Biochemist: The target is a Trm112 family protein from Calditrichota, possibly a single domain of it: MPIAEELLNILCCPESRQDLRPMTPDELEKLNKLIHETQLTYRDGSAIETPLEEALITVDESRVYAIRENIPVMLIDKIIDLTDGWRSV

The starting binder is a nanobody: QVQLVESGGGLVQPRGSLRLSCAASGFTITEAFMSWYRQAPGKEREMVSTIYGEDAFINYSDSVKGRFTISRDNAKNTVYLHMNSLKPEDTAVYYCNAFTSSGNPWGQGTQVTVSS

This is the structural model for those sequences.
Amino acid sequence: MPIAEELLNILCCPESRQDLRPMTPDELEKLNKLIHETQLTYRDGSAIETPLEEALITVDESRVYAIRENIPVMLIDKIIDLTDGWRSV
Amino acid sequence: QVQLVESGGGLVQPRGSLRLSCAASGFTITEAFMSWYRQAPGKEREMVSTIYGEDAFINYSDSVKGRFTISRDNAKNTVYLHMNSLKPEDTAVYYCNAFTSSGNPWGQGTQVTVSS
């Protein structure tokens, strides 16, 4: 289920205060492949146990917030940090 | 069974203060985005403030920054809106709203009237 636009309109990155946008299906496919291949974790080191079906990304594309059970996980410790070039994997 | 019940509204003098309460049942408030909205007569409902998590995400509309404070009491499963320096423009019905994993409930609203 897509995130409600009303909720998206009130959210921003809690760390950088950047705007957020939903990740596209193509982006999610690439991110899930990256997670599997490199065992990428949340910032706190905990495992990303299931593939992401929805997520929000900062406009600079450096930070991803998972959406689980229709709720964005807007916690700094649960950021998925991305490096430049993540799309090319 | 998910329910939000607002209370604490009333008539108040300009520059006065009020505390609104939103008691939640059927879900745990720390797992949801808890928001206060308001709707003045003839206007669209607008976001006032939102809180999520234990201390991570708090947002305010520009019109209330520095005057209103959102907070919560996790033991009572209750969210508060502390309103200070009230203006006639703050007159509205104030609604509690939640974005939860199972739904997006609204309360029935509590009237705040700031006399002019």

Where do they meet?

Structural biologist: On a largely hydrophobic patch of the target. One side is an N-terminal helix bearing Leu7 and Ile10, followed by a loop starting at Leu11. The other is a loop that includes Ile71 through Leu75. Numbering is sequential along each chain, with no antibody scheme applied. All structures and binding effects here come from computed models, not measurements. Each trial is compared with the best design so far, the template.

Biochemist: The first trial is Asn59Ser, in the binder's CDR2. What happens?

Structural biologist: It is predicted to be harmful. Asn59 hydrogen-bonds to the backbone of target Ile10. The shorter serine may reach it less easily in this setting, but the variant cannot be placed reliably on the target, so that is conjecture. The starting design remains the template.

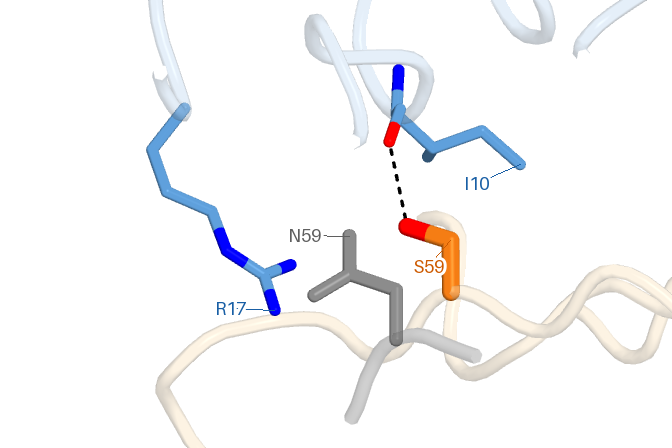
Binder Asn59Ser near target Ile10 and Arg17, with the old side chain gray, the new one orange and target residues blue. Throughout, dashed lines are the polar contacts of just the one model drawn; some don't hold up in repeat predictions, and the text doesn't count them.

Biochemist: What about Thr50Ile/Ser101Gln?

Structural biologist: Predicted affinity is lower, and neither substitution is kept. In the template, Thr50 in CDR2 rests against target Ile10, and Ser101 in CDR3 against target Glu69. Both replacements are bulkier and might crowd their neighbors, but the new binding geometry is uncertain and neither can be blamed individually.

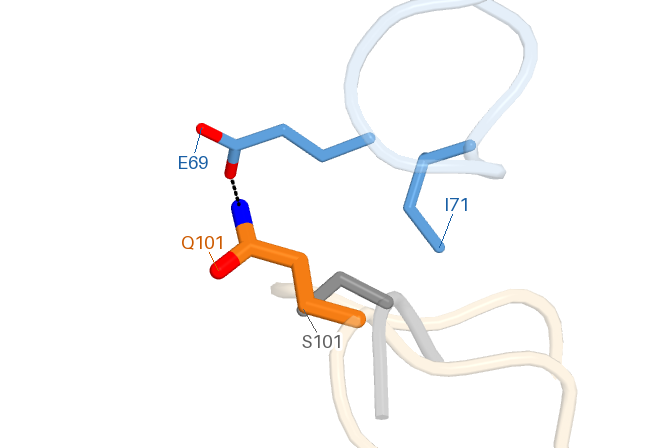
Binder Ser101Gln beside target Glu69 and Ile71.

Biochemist: And Phe57Tyr, in CDR2?

Structural biologist: The modelled interface improves. Phe57 lies against target Leu11. Tyrosine keeps that contact, extends its packing to target Pro14 and Met74, and hydrogen-bonds to the backbone of target Cys12. The added hydroxyl plausibly anchors the ring among those nonpolar side chains. This design becomes the template.

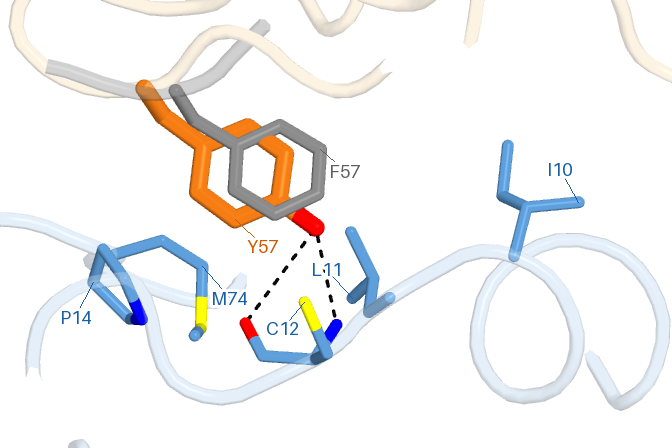
Binder Phe57Tyr with target Ile10, Leu11, Cys12, Pro14 and Met74.

Biochemist: How does Asn59Ser/Thr100Gly/Ser101Pro fare?

Structural biologist: It is predicted to boost binding, and all three substitutions enter the template. The binder shifts on the target. Its Ser59 gives up asparagine's hydrogen bond to target Arg17, but keeps the one to the Ile10 backbone and now packs against that residue. In CDR3, Gly100 only grazes target Ile71, as threonine does, while position 101 moves from target Glu69 to Ile71.

Elsewhere, the binder's framework Met47 gains target Glu6 and Leu7, its Thr50 also gains Leu7, and its Phe99 loses target Ala4. Flexible glycine next to rigid proline may reshape CDR3 and reseat the binder. No single substitution can take the credit, but one that is unfavorable alone can evidently belong to a favorable combination.

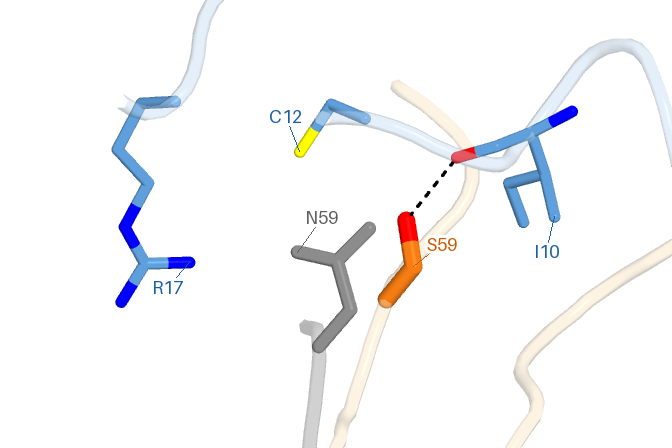
Binder Asn59Ser with target Ile10, Cys12 and Arg17.

Biochemist: What does Phe99Ala do in CDR3?

Structural biologist: It is predicted to diminish binding. The binder's Phe99 bridges both sides of the site, touching target Met1, Pro2, Ile3 and Leu7 as well as Asn70 and Ile71. Alanine's methyl group merely brushes Ile71, and binder Pro101 loses its contact there. The ring apparently fills space that a small side chain cannot, and Phe99 stays.

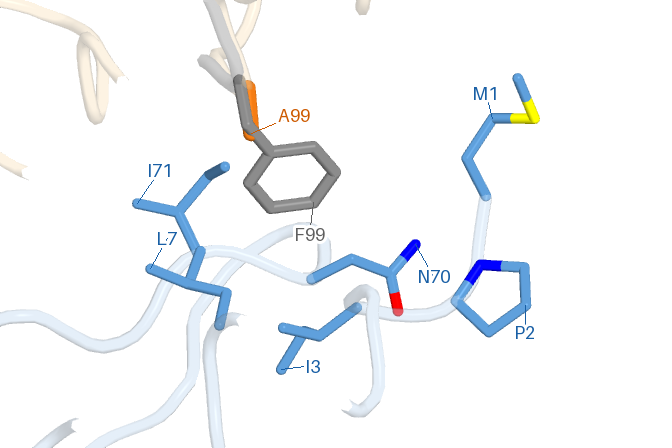
Binder Phe99Ala among target Met1, Pro2, Ile3, Leu7, Asn70 and Ile71.

Biochemist: And Phe99Tyr at the same position?

Structural biologist: Predicted affinity is lower, so the template is unchanged. Tyrosine keeps phenylalanine's packing partners and adds hydrogen bonds to the target backbone at Met1, Ile3 and Asn70, so the contacts do not explain the result. One possibility is that stripping water from the hydroxyl costs more than those bonds repay.

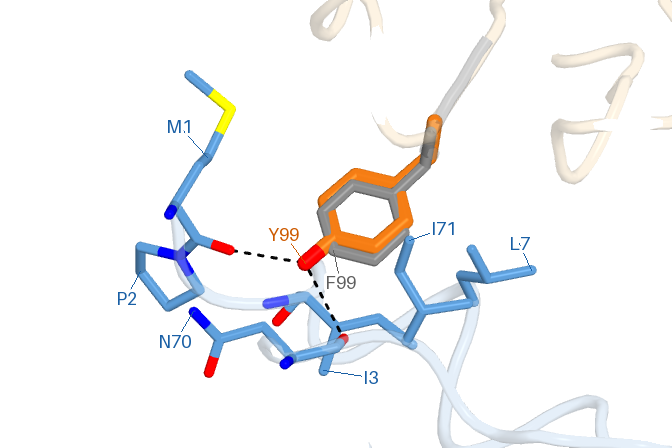
Binder Phe99Tyr among target Met1, Pro2, Ile3, Leu7, Asn70 and Ile71.

Biochemist: What comes of Tyr57Leu?

Structural biologist: The modelled interface deteriorates sharply, and tyrosine is retained. Leucine is hydrophobic, but has neither the flat ring that meets target Leu11, Pro14 and Met74 nor a hydroxyl for the Cys12 backbone. Those are the likely losses, although the variant has no dependable bound structure to inspect.

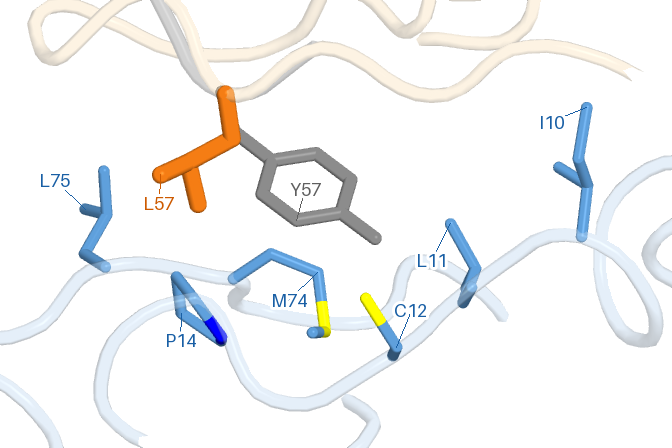
Binder Tyr57Leu laid onto the earlier design's pose, with target Ile10, Leu11, Cys12, Pro14, Met74 and Leu75.

Biochemist: How about Gly53Asp, also in CDR2?

Structural biologist: That is predicted to be very harmful and is dropped. The binder's Gly53 just skims target Leu75. Where aspartate would sit is unresolved, but it could bring bulk and a negative charge up to a nonpolar surface, or strain a turn that depends on glycine's flexibility.

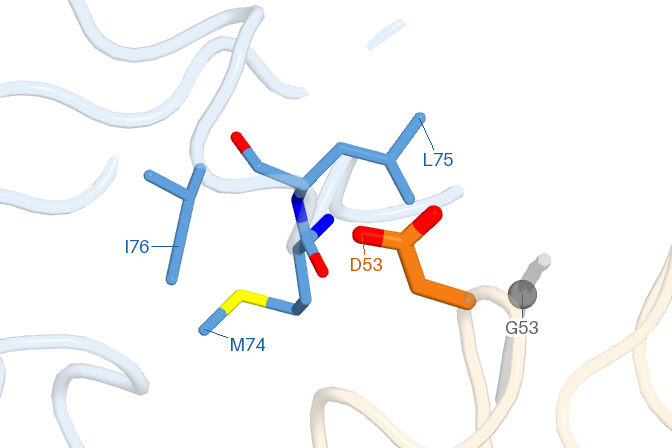
Binder Gly53Asp laid onto the earlier design's pose, near target Met74, Leu75 and Ile76.

Biochemist: And next door, Tyr52Phe?

Structural biologist: It is predicted to be harmless, with about the same affinity. The ring still covers target Ile71, Met74 and Leu75. Contact with target Val73 goes, while binder Asp55 picks up Leu75. This suggests that the hydroxyl matters little here. With no clear gain, the template keeps Tyr52.

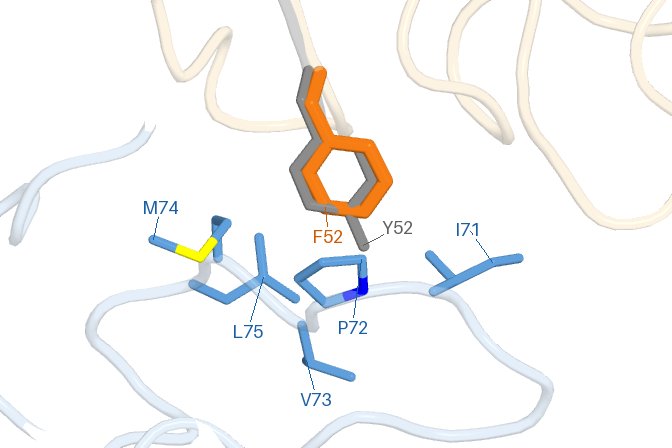
Binder Tyr52Phe against target Ile71, Pro72, Val73, Met74 and Leu75.

Biochemist: What is the outcome of Thr50Ala/Phe99Ile/Gly100Ser?

Structural biologist: Predicted affinity is far lower, and none is carried forward. Alanine could thin the packing of binder Thr50 against target Leu7 and Ile10. Isoleucine may not span from the target's N-terminus to Ile71 as binder Phe99 does, and serine may restrict the CDR3 backbone. No trustworthy complex emerges, and the effects cannot be separated.

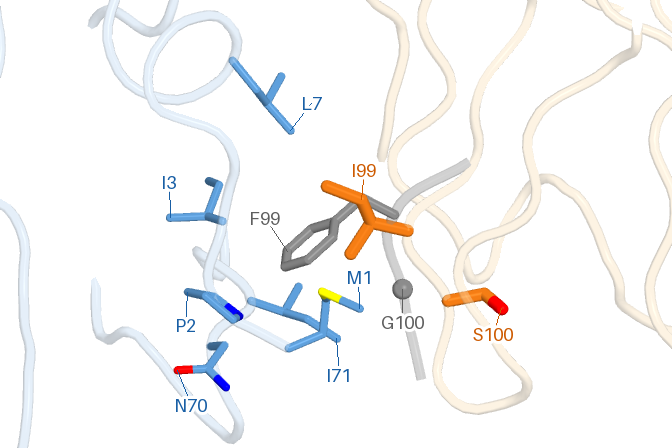
Binder Phe99Ile/Gly100Ser laid onto the earlier design's pose, with target Met1, Pro2, Ile3, Leu7, Asn70 and Ile71.

Biochemist: What about Tyr52Trp/Gly103Met?

Structural biologist: The pair is predicted to be helpful and joins the template. The binder's Trp52 meets target Ile71, Val73, Met74 and Leu75, just as tyrosine does, though its broader ring may cover them more fully. In CDR3, Met103 lightly touches target Met1, whereas glycine has no lasting contact. Binder Phe33 loses target Ile71. Tryptophan has the more extensive contacts, but no trial isolates either substitution.

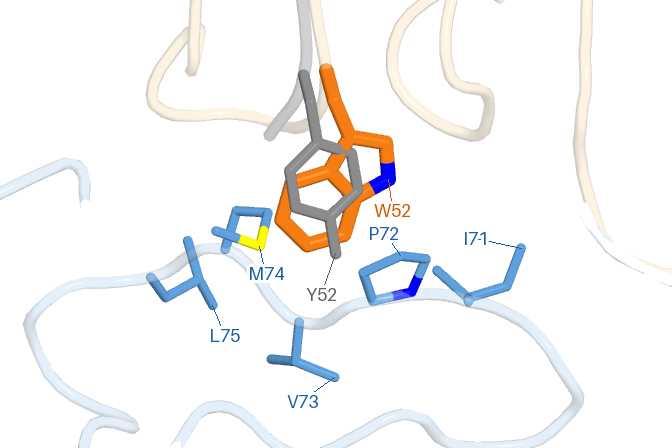
Binder Tyr52Trp against target Ile71, Pro72, Val73, Met74 and Leu75.

Biochemist: How does Tyr57His compare?

Structural biologist: It is predicted to diminish binding greatly, so Tyr57 stays. Histidine keeps target Pro14 and finds Ile76, but loses Leu11, Met74 and the Cys12 hydrogen bond. The binder's Phe33 and Trp52 take up contact with target Leu11, and Trp52 leaves target Ile71, Val73 and Leu75. A smaller, more polar ring seems to unsettle its neighbors' packing as well as its own.

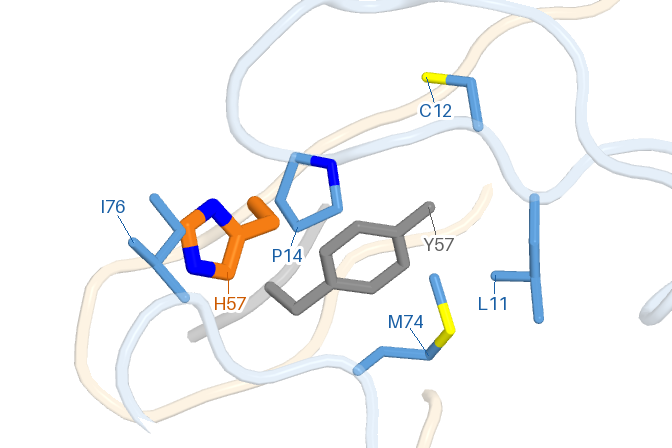
Binder Tyr57His with target Leu11, Cys12, Pro14, Met74 and Ile76.

Biochemist: And Phe99Leu/Asn104Glu, both in CDR3?

Structural biologist: The modelled interface deteriorates severely, and the template stands. The binder changes position, with Leu99 touching target Val89 instead of phenylalanine's partners. Binder Glu104 loses asparagine's contact with target Met1, and Trp52 comes off target Ile71, Val73 and Leu75. Removing the ring, adding the charge, or both could dislodge CDR3.

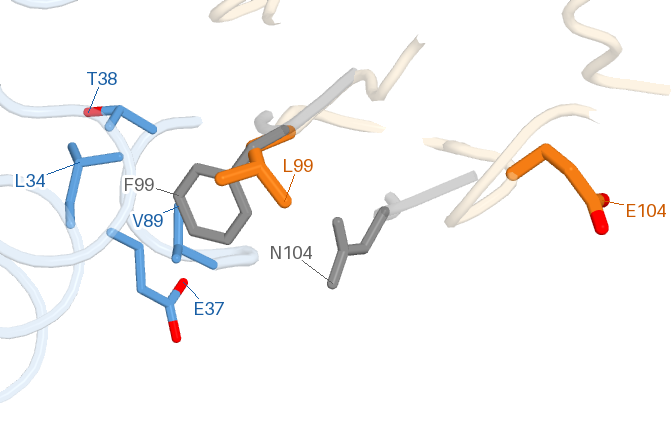
Phe99Leu/Asn104Glu with the old binder laid onto the new pose, near target Leu34, Glu37, Thr38 and Val89.

Biochemist: What happens with Tyr57Leu/Ile58Val?

Structural biologist: Predicted affinity is much lower, and both are discarded. Of tyrosine's partners, binder Leu57 retains only target Pro14. The binder's Phe33 and Trp52 shift their contacts as they do with histidine at 57. Its Val58 gains a backbone hydrogen bond to target Arg17, where Ile58 has no consistent contact, but that apparently cannot offset the losses.

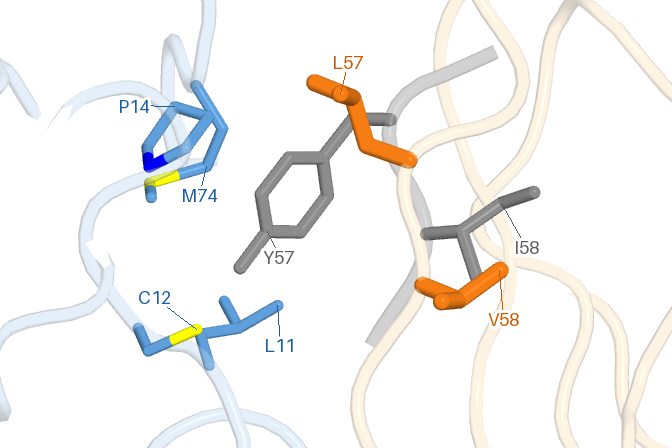
Binder Tyr57Leu/Ile58Val with target Leu11, Cys12, Pro14 and Met74.

Biochemist: And Phe33Leu/Tyr57Leu?

Structural biologist: This combination is predicted to be very harmful and is not adopted. The template's Phe33, in CDR1, spans target Leu7, Pro72 and Met74, while its Tyr57 holds the target loop around Cys12. With both rings gone, the binder's placement is uncertain. Since Tyr57Leu alone is already strongly unfavorable in an earlier template, this says little about position 33.

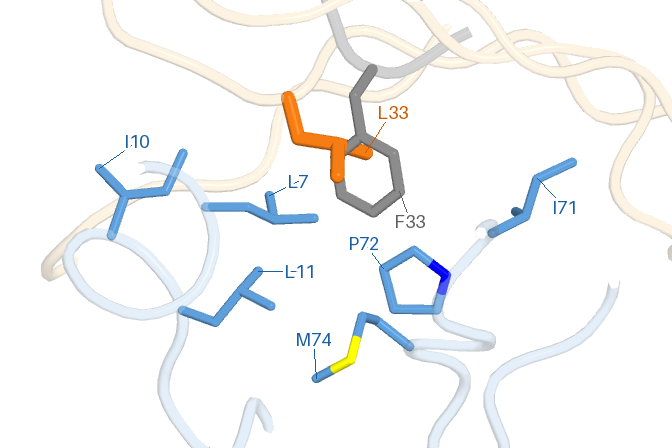
Binder Phe33Leu among target Leu7, Ile10, Leu11, Ile71, Pro72 and Met74.

Biochemist: How does Trp52Tyr/Tyr57Phe/Ser59Asn turn out?

Structural biologist: The modelled interface deteriorates badly, and the template is kept. All three restore starting residues in CDR2. Binder Tyr52 touches only target Met74, and binder Phe57 lies on target Pro14 and Ile76 without the Cys12 hydrogen bond. Binder Asn59 holds target Ile10 as serine does. Binder Phe33 gains target Leu11 and the binder's Ile58 backbone bonds to target Arg17, but CDR3 loses contacts: Phe99 with target Asn70, and Pro101 with target Ile71. The earlier Phe57Tyr gain suggests that the missing hydroxyl contributes, though its share is unknown.

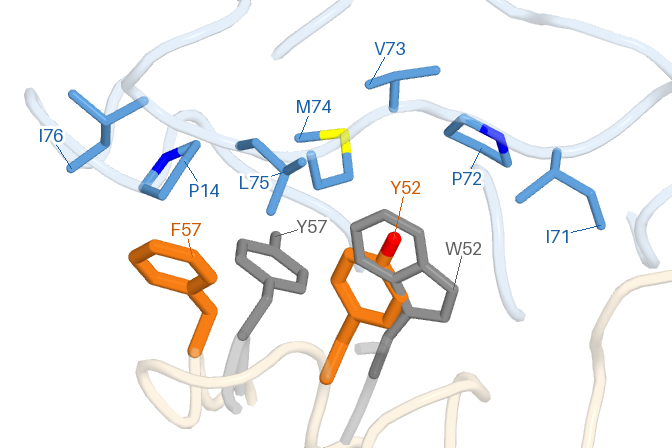
Binder Trp52Tyr/Tyr57Phe with target Pro14 and Ile71 through Ile76.

Biochemist: What does Phe33Ile do on its own?

Structural biologist: It is predicted to diminish binding steeply, so Phe33 remains. Isoleucine branches close to the backbone and probably cannot reach across target Leu7, Pro72 and Met74 as a flat ring does. Its own contacts cannot be assigned with confidence, but hydrophobicity alone appears insufficient.

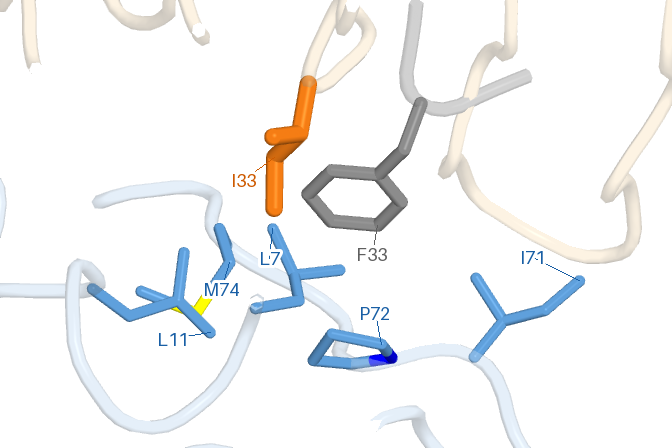
Binder Phe33Ile among target Leu7, Leu11, Ile71, Pro72 and Met74.

Biochemist: Which design is best overall?

Structural biologist: The one carrying Tyr52Trp/Phe57Tyr/Asn59Ser/Thr100Gly/Ser101Pro/Gly103Met. Its predicted affinity is far higher than the starting design's, and its interface is modelled with confidence. Its sequence is: QVQLVESGGGLVQPRGSLRLSCAASGFTITEAFMSWYRQAPGKEREMVSTIWGEDAYISYSDSVKGRFTISRDNAKNTVYLHMNSLKPEDTAVYYCNAFGPSMNPWGQGTQVTVSS

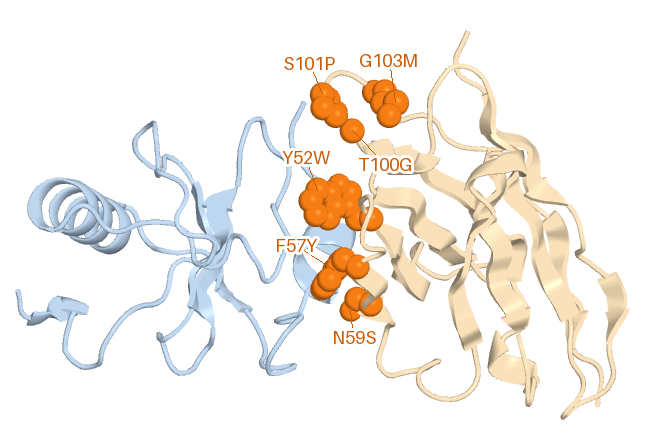
The whole final complex, with the target pale blue, the binder pale orange and the side chains that differ from the start as orange spheres.

Biochemist: So what does this target want from a binder?

Structural biologist: The predictions favor four aromatic binder side chains across its hydrophobic patch. Phe33 spans target Leu7, Pro72 and Met74, and Phe99 links the target's N-terminus to its Ile71 loop. Position 57 prefers tyrosine, which combines ring packing with a hydrogen bond to the target Cys12 backbone. Position 52 accepts phenylalanine or tyrosine against the same Ile71 loop, and does best as tryptophan paired with Met103.

Around that core, binder Tyr37, Met47 and Thr50 rest on the target helix, and Asn104 meets target Met1. Binder Ser59, bonded to the target Ile10 backbone, is favored as a set with Gly100 and Pro101.

The models disfavor aliphatic replacements for the rings at 33, 57 and 99, histidine at 57, and aspartate in place of Gly53. They also disfavor tyrosine at 99 despite its extra hydrogen bonds, so a hydroxyl that suits one position need not suit another.